# Changing an antibody Fv against a four helix bundle protein

The target is a four helix bundle protein from the Parcubacteria group, possibly one domain of it.

Target sequence: MRKLYIYVYTIGNKLPKRDKLGIHNYIEKEFLQAFSFLINASLEPKSEKVTSVKKARLQIETLKQLFRTEYEIKVITEKAYLNIELKLQEISKMTNGWLKYLQTQNPLNQN

Starting Fv, numbered sequentially along each chain (H: marks heavy-chain residues, L: light-chain residues, and target residues have no prefix): VH: EVQLVESGGGLIQPGGSLRLSCVVSGFNLSYFEMSWIRQAPGKGLEWVSVIGPAGITLYADSVKGRFTISRDSSQNTLYLQMNSLRAEDTAVYYCARFFNIPLAWGQGTLVTVSS VL: DIQMTQSPSPLSASVGDRVTITCQASQDISNDLNWYQQKPGKAPKLLIHDASKLQAGVPSRFSGSGSGTDFTFTISSLQPEDIATYYCQQDYRSRVTFGGGTKVEIK

Folding the sequences together gives this model.
Amino acid sequence: MRKLYIYVYTIGNKLPKRDKLGIHNYIEKEFLQAFSFLINASLEPKSEKVTSVKKARLQIETLKQLFRTEYEIKVITEKAYLNIELKLQEISKMTNGWLKYLQTQNPLNQN
Amino acid sequence: EVQLVESGGGLIQPGGSLRLSCVVSGFNLSYFEMSWIRQAPGKGLEWVSVIGPAGITLYADSVKGRFTISRDSSQNTLYLQMNSLRAEDTAVYYCARFFNIPLAWGQGTLVTVSS
Amino acid sequence: DIQMTQSPSPLSASVGDRVTITCQASQDISNDLNWYQQKPGKAPKLLIHDASKLQAGVPSRFSGSGSGTDFTFTISSLQPEDIATYYCQQDYRSRVTFGGGTKVEIK
């Protein structure tokens, strides 16, 4: 999460003002919110983590759609989009696995 | 079968560095919060660090800024990079998974920091 | 941090005695407390999770009770193989913490 945010933020510095202050600014805000929910999940009691992880996962799926739109309107390159999408898929997989564990209260080992 | 196997401990001088490894089998560590716990000789158990899914990390105040927890999902391995080692860091270091039954501990690896 | 205060330490008892160890958390941790047995040179072994749930394969002479801040671990009839140090541990938060330990010895 942290490294991906830094990468996305750095892209913003290279964008025209319209795009930096428009869609890319909105994406940065949504990204920080997802990051904040994951930090909260790490700091919260075991019983409260499920809610924060669910909120983070919703924001991650929203980000996938927003970055696809940003690519489709030519704000970011195909190379940047594919790199971002790969990392978001990894994060989504890890957080979905974590949520499954948290919801079961007594999970068996996942192979 | 869930197994955690630590390695990389040894004798090091103060100010030195070591990297501990914990090879995990029986589960995918990427879906769990994974922890390092230490026990100084003749003393109790002390939490050192945790890494969660999505890479969020927490550290004990006594190691913050000197130790770095990380993982390699492709090798199913947890790491602890220990820098600027002090005599107080002398302990058996365990990797552990909490919150999931069965809870899992490694057998530990000894780190000795002395001149 | 959630401080775990464990007593007594140490403890001496005879074979067949009822042994009681208490653990007090500095804040409400619900029932998110585990009890471990540790023998010299070994990793801790889980005996009880969620304050009172006996781990599979653990003898029934071991038990736990409590919730909130006050927790109790009991060995109903001490056996020679129960010589060890016992720890309570909270997993209410990711920053897990342990009690100071209770070394149980046979008189």

All structures and effects described here come from computation, and none from experiment.

## Mutant 1: H:F27→I

The starting design is the first baseline. Its H:F27, in CDR-H1, makes no lasting contact with the target. What happens with isoleucine there?

Result: The change is predicted to be harmless but brings no gain, so the baseline stays. Isoleucine also stays off the target, which probably explains the indifference.

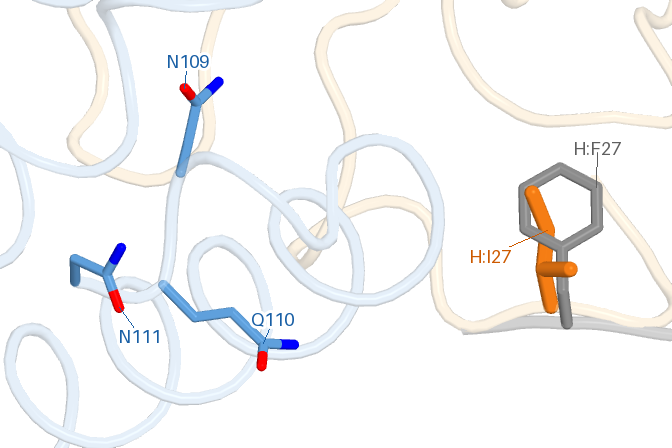
H:F27→I with target N109, Q110 and N111; in close-ups the old side chain is gray, the new one orange and the target's residues blue. Dashes in these pictures mark polar contacts in a single prediction; the text counts only contacts that most of the models share.

## Mutant 2: L:R93→L

L:R93 in CDR-L3 lies against P45 and hydrogen-bonds to the backbone of L43. How does leucine compare?

Result: Leucine is predicted to be harmless, though no better, and is not kept. It loses the hydrogen bond but still covers P45, suggesting that nonpolar contact can suffice. Elsewhere, H:N100 gains a hydrogen bond to the Y101 backbone and H:S30 leaves M94.

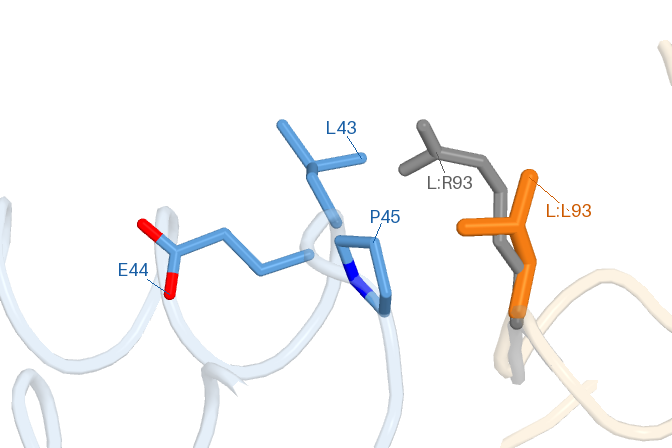
L:R93→L with target L43, E44 and P45.

## Mutant 3: L:R93→A

What if the same arginine, with its contacts to L43 and P45, becomes alanine?

Result: This is predicted to be very harmful and is dropped. No reliable binding pose emerges. Since leucine is tolerated, the likely problem is that a methyl group is too short to cover P45.

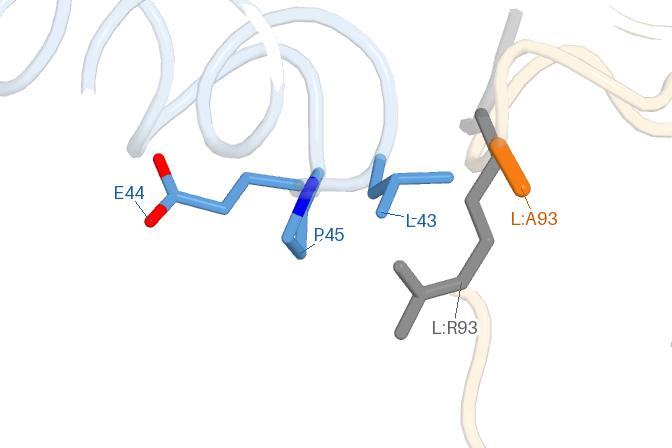
L:R93→A with target L43, E44 and P45.

## Mutant 4: H:Y31→N

H:Y31 in CDR-H1 rests on a target helix at K93, M94 and G97. What does asparagine do in its place?

Result: The mutant is rejected, as the change is predicted to be strongly harmful. The model cannot place the antibody with confidence. Glycine leaves an open patch on a helix that a flat ring can cover, and a small polar amide probably cannot.

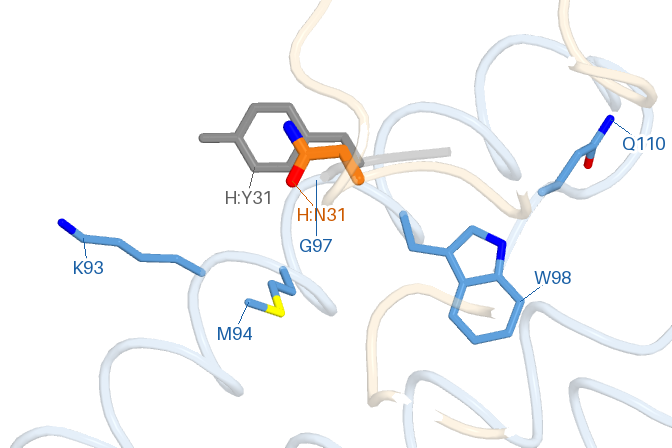
H:Y31→N with target K93, M94, G97 and W98.

## Mutant 5: H:I56→A

H:I56 in CDR-H2 sits among F35, L38, I39 and S42 on another helix. How does alanine fare?

Result: Alanine is predicted to be very harmful, and isoleucine stays. The pose becomes uncertain. Shortening the side chain probably leaves this largely hydrophobic patch unfilled.

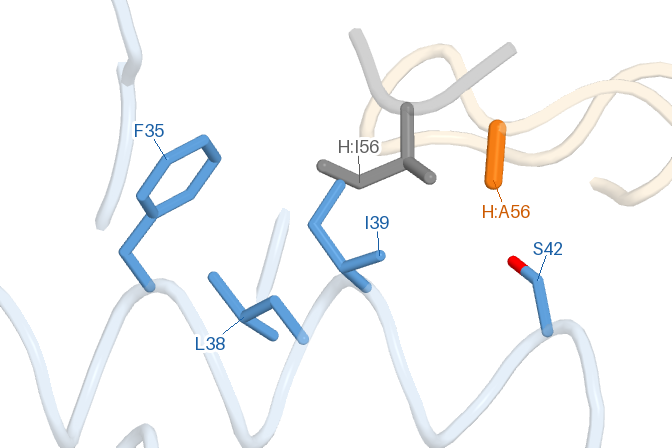
H:I56→A with target F35, L38, I39 and S42.

## Mutant 6: L:D32→W and L:S94→F

L:D32 in CDR-L1 forms a salt bridge with K46. L:S94 in CDR-L3 hydrogen-bonds to K49 and the S42 backbone. What follows when both become aromatic?

Result: Together they are predicted to be severely harmful, and neither is kept. No dependable pose is found. Bulky rings may crowd the lysines while removing their polar partners, but the effects of the two changes cannot be separated.

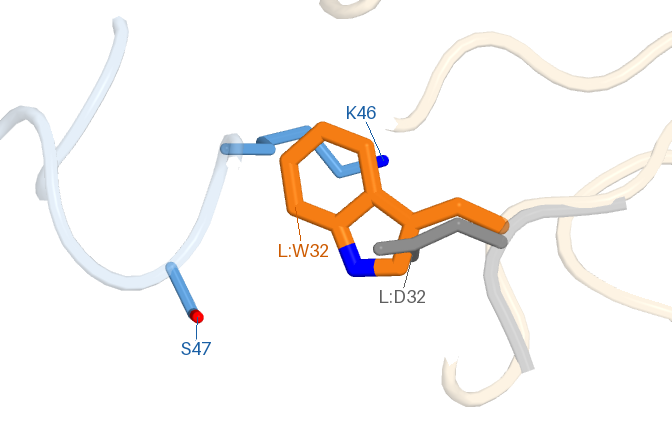
L:D32→W with target K46 and S47, the mutant laid onto the baseline's pose.

## Mutant 7: H:I56→L and H:N100→S

H:I56 contacts F35, L38, I39 and S42, while H:N100 in CDR-H3 only grazes Y101. What do leucine and serine do here?

Result: The pair is predicted to be very harmful and is discarded. The antibody's placement is unresolved. Leucine is as hydrophobic as isoleucine but branches differently, so shape may matter, although the serine could equally be responsible.

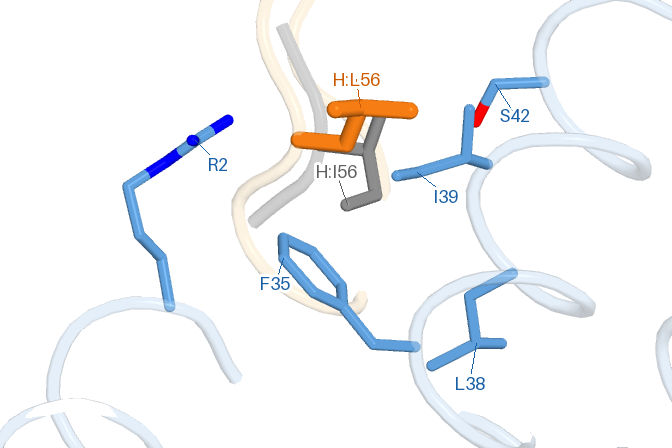
H:I56→L with target F35, L38, I39 and S42, the mutant laid onto the baseline's pose.

## Mutant 8: H:I101→G

H:I101 in CDR-H3 has no stable contact with the target. What is the effect of removing its side chain?

Result: Glycine is predicted to be helpful, and this mutant becomes the baseline. It makes no steady contact either, but the pose shifts: H:S30 loses M94, H:Y31 loses K93 and H:E33 loses W98. These contacts do not explain the gain. Glycine may let the loop settle more comfortably.

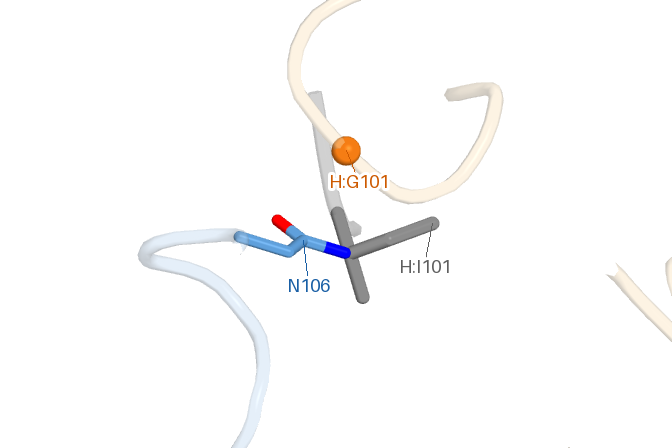
H:I101→G with target N106.

## Mutant 9: H:P53→L

H:P53 in CDR-H2 nestles against M94 and W98. How does leucine perform there?

Result: Proline stays, because leucine is predicted to be highly harmful. The mutant has no trustworthy pose. Proline's compact ring probably both fits against the tryptophan and shapes the loop, which a larger, flexible side chain would do poorly.

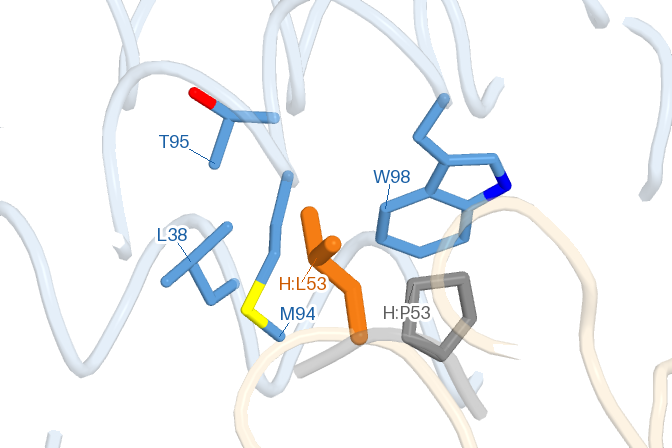
H:P53→L with target L38, M94, T95 and W98.

## Mutant 10: H:E33→P

H:E33, at the end of CDR-H1, forms a salt bridge with K49. What does proline do at this position?

Result: It is predicted to be very harmful and is not adopted. No convincing complex emerges. Proline removes the charge and a backbone NH and may distort the chain, so the lost salt bridge need not be the whole cause.

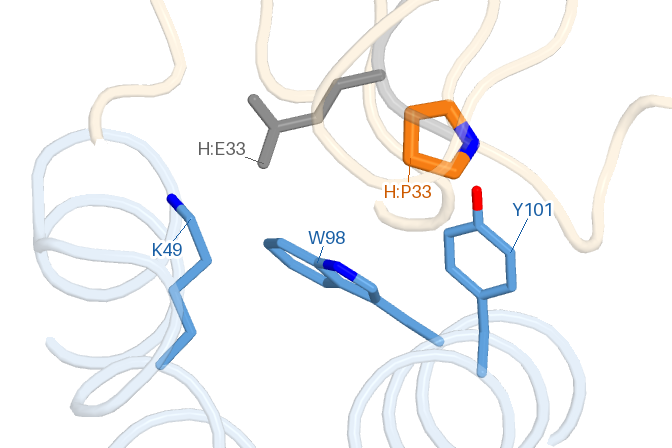
H:E33→P with target K49, W98 and Y101.

## Mutant 11: H:Y31→M

In the current baseline, H:Y31 touches M94, G97 and Y101. How does methionine compare?

Result: Methionine is predicted to be strongly harmful, leaving the baseline as it is. The pose is again uncertain. With asparagine also faring poorly, the site seems to need more than hydrophobicity, plausibly a broad, rigid ring.

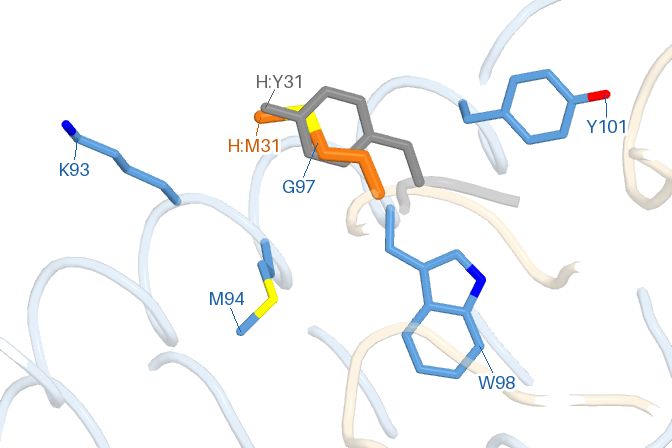
H:Y31→M with target K93, M94, G97, W98 and Y101.

## Mutant 12: H:I56→N and L:Y92→L

H:I56 now contacts F35, I39 and S42. L:Y92 in CDR-L3 leans on P45 and makes a backbone-to-backbone hydrogen bond with K46. What happens with asparagine and leucine?

Result: The combination is predicted to be very harmful and is set aside. It cannot be positioned reliably. An amide is a poor match for a hydrophobic patch, and leucine lacks a ring to lay against P45. Either could account for the loss.

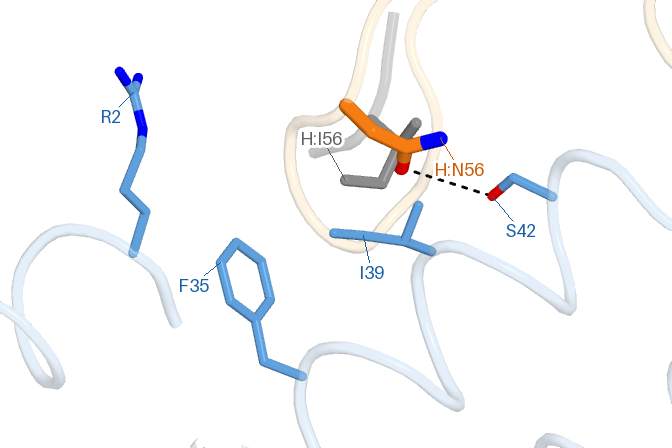
H:I56→N with target F35, I39 and S42.

## Mutant 13: H:F32→M

H:F32 in CDR-H1 lies against Y101. What does methionine do here?

Result: This change is predicted to be harmless, with no advantage, so phenylalanine stays. Methionine keeps the Y101 contact, and H:Y31 regains K93. Unlike its neighbour, this position seems to need only nonpolar bulk.

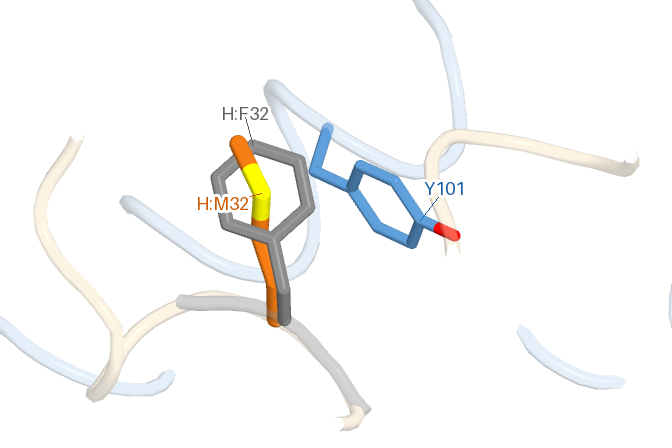
H:F32→M with target Y101.

## Mutant 14: H:G52→V and L:D32→N

H:G52 in CDR-H2 makes no steady target contact. L:D32 touches K46 and forms a salt bridge with it. What do valine and asparagine bring?

Result: The pair is predicted to be helpful, and both changes join H:I101→G in the baseline. H:V52 reaches S42 and W98, while L:N32 hydrogen-bonds to K46. H:S30 recovers M94 and H:E33 recovers W98. Valine may fill a gap between two helices, and a neutral partner may suffice for K46 because L:D91 still supplies a salt bridge. Neither change is tested alone, so the credit belongs to the pair.

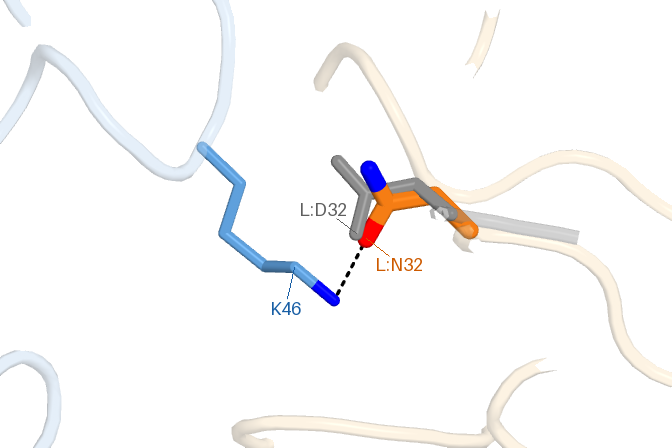
L:D32→N with target K46.

## Mutant 15: L:Y92→F and L:R93→N

Both CDR-L3 residues contact P45. L:Y92 also hydrogen-bonds with K46 through the backbone, and L:R93 with the backbone of L43. How do phenylalanine and asparagine fare?

Result: These changes are predicted to be very harmful and are not retained. L:F92 preserves the tyrosine's contacts, but L:N93 leaves P45 and only brushes L43 and E44. H:V52 also loses S42, and H:N100 loses a hydrogen bond to the T104 backbone. The short asparagine is the likelier cause, in line with the alanine mutant, though it is not isolated.

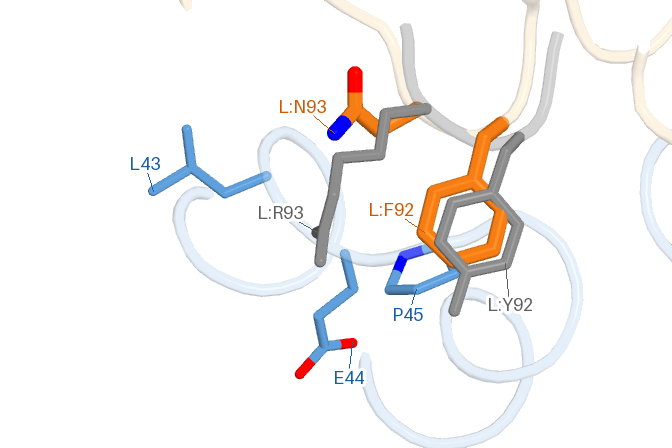
L:Y92→F and L:R93→N with target L43, E44 and P45.

## Mutant 16: H:L58→G

H:L58 in CDR-H2 touches L43. What happens without its side chain?

Result: Glycine is predicted to be harmful, though less so than the other setbacks, and leucine stays. The L43 contact disappears, and H:A54 loses L38. The leucine pairing probably helps hold CDR-H2 along this helix.

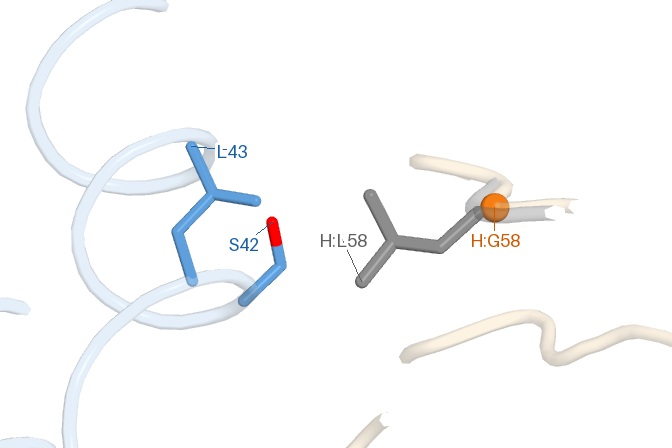
H:L58→G with target S42 and L43.

## Mutant 17: H:Y31→D and H:F98→T

H:Y31 covers K93, M94 and G97, while H:F98 in CDR-H3 has no lasting target contact. What do aspartate and threonine do?

Result: Predicted to be severely harmful, the pair is rejected. H:D31 touches Y101 instead of the tyrosine's partners, and H:T98 stays off the target. H:N100 trades its T104 hydrogen bond for contact with K46. Losing the ring at H:31 fits the earlier mutants, but H:F98 may also support the loop from within.

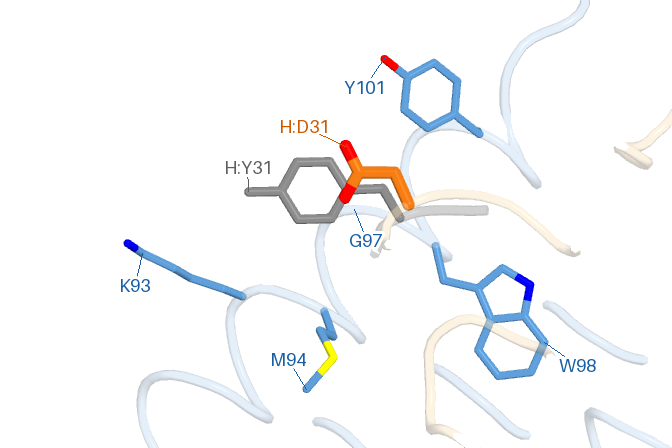
H:Y31→D with target K93, M94, G97, W98 and Y101.

## Mutant 18: L:H49→V and L:Q55→H

Framework residue L:H49 skims P107, and L:Q55 in CDR-L2 has no steady contact. What is the effect of valine and histidine?

Result: The two are predicted to be harmless but offer no improvement, so the baseline stands. L:V49 loses touch with the target, and L:H55 just reaches L108. Such glancing contacts with the target's tail probably contribute little.

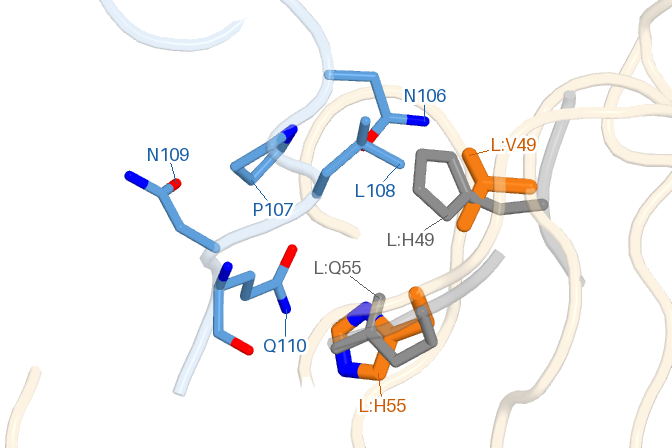
L:Q55→H and L:H49→V with target N106, P107 and L108.

## The best design

Mutant 14 is the overall best, carrying H:G52→V, H:I101→G and L:D32→N. It is predicted to be far better than the start, with moderate confidence in the modelled interface.

Final sequence: VH: EVQLVESGGGLIQPGGSLRLSCVVSGFNLSYFEMSWIRQAPGKGLEWVSVIVPAGITLYADSVKGRFTISRDSSQNTLYLQMNSLRAEDTAVYYCARFFNGPLAWGQGTLVTVSS VL: DIQMTQSPSPLSASVGDRVTITCQASQDISNNLNWYQQKPGKAPKLLIHDASKLQAGVPSRFSGSGSGTDFTFTISSLQPEDIATYYCQQDYRSRVTFGGGTKVEIK

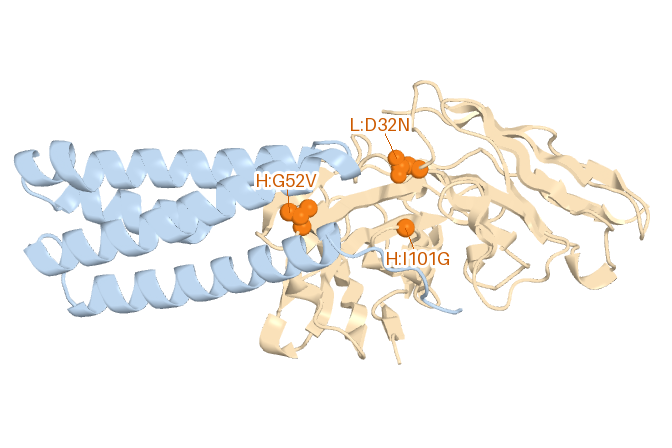
The whole final complex, with the target pale blue, the binder pale orange and side chains that differ from the start as orange spheres.

## What this target wants

The predictions favor close, mostly nonpolar contact with the target's helices. That means tyrosine at H:31 over K93, M94 and G97, proline at H:53 against M94 and W98, isoleucine at H:56 among F35, L38, I39 and S42, and leucine at H:58 beside L43. Phenylalanine or methionine serves at H:32 against Y101, and glutamate is preferred to proline at H:33. Away from direct contact, glycine is favored at H:101.

On the light chain, the predictions favor covering P45 with L:Y92 and a sizeable side chain at L:93, either arginine or leucine. The target's lysines suit polar partners: L:D91 and L:N32 for K46, and L:S94 for K49. The asparagine is supported only together with H:V52, which lies against S42 and W98.

The predictions argue against removing the ring at H:31, shrinking H:56, H:58 or L:93, putting leucine at H:53, or placing bulky aromatics at both L:32 and L:94.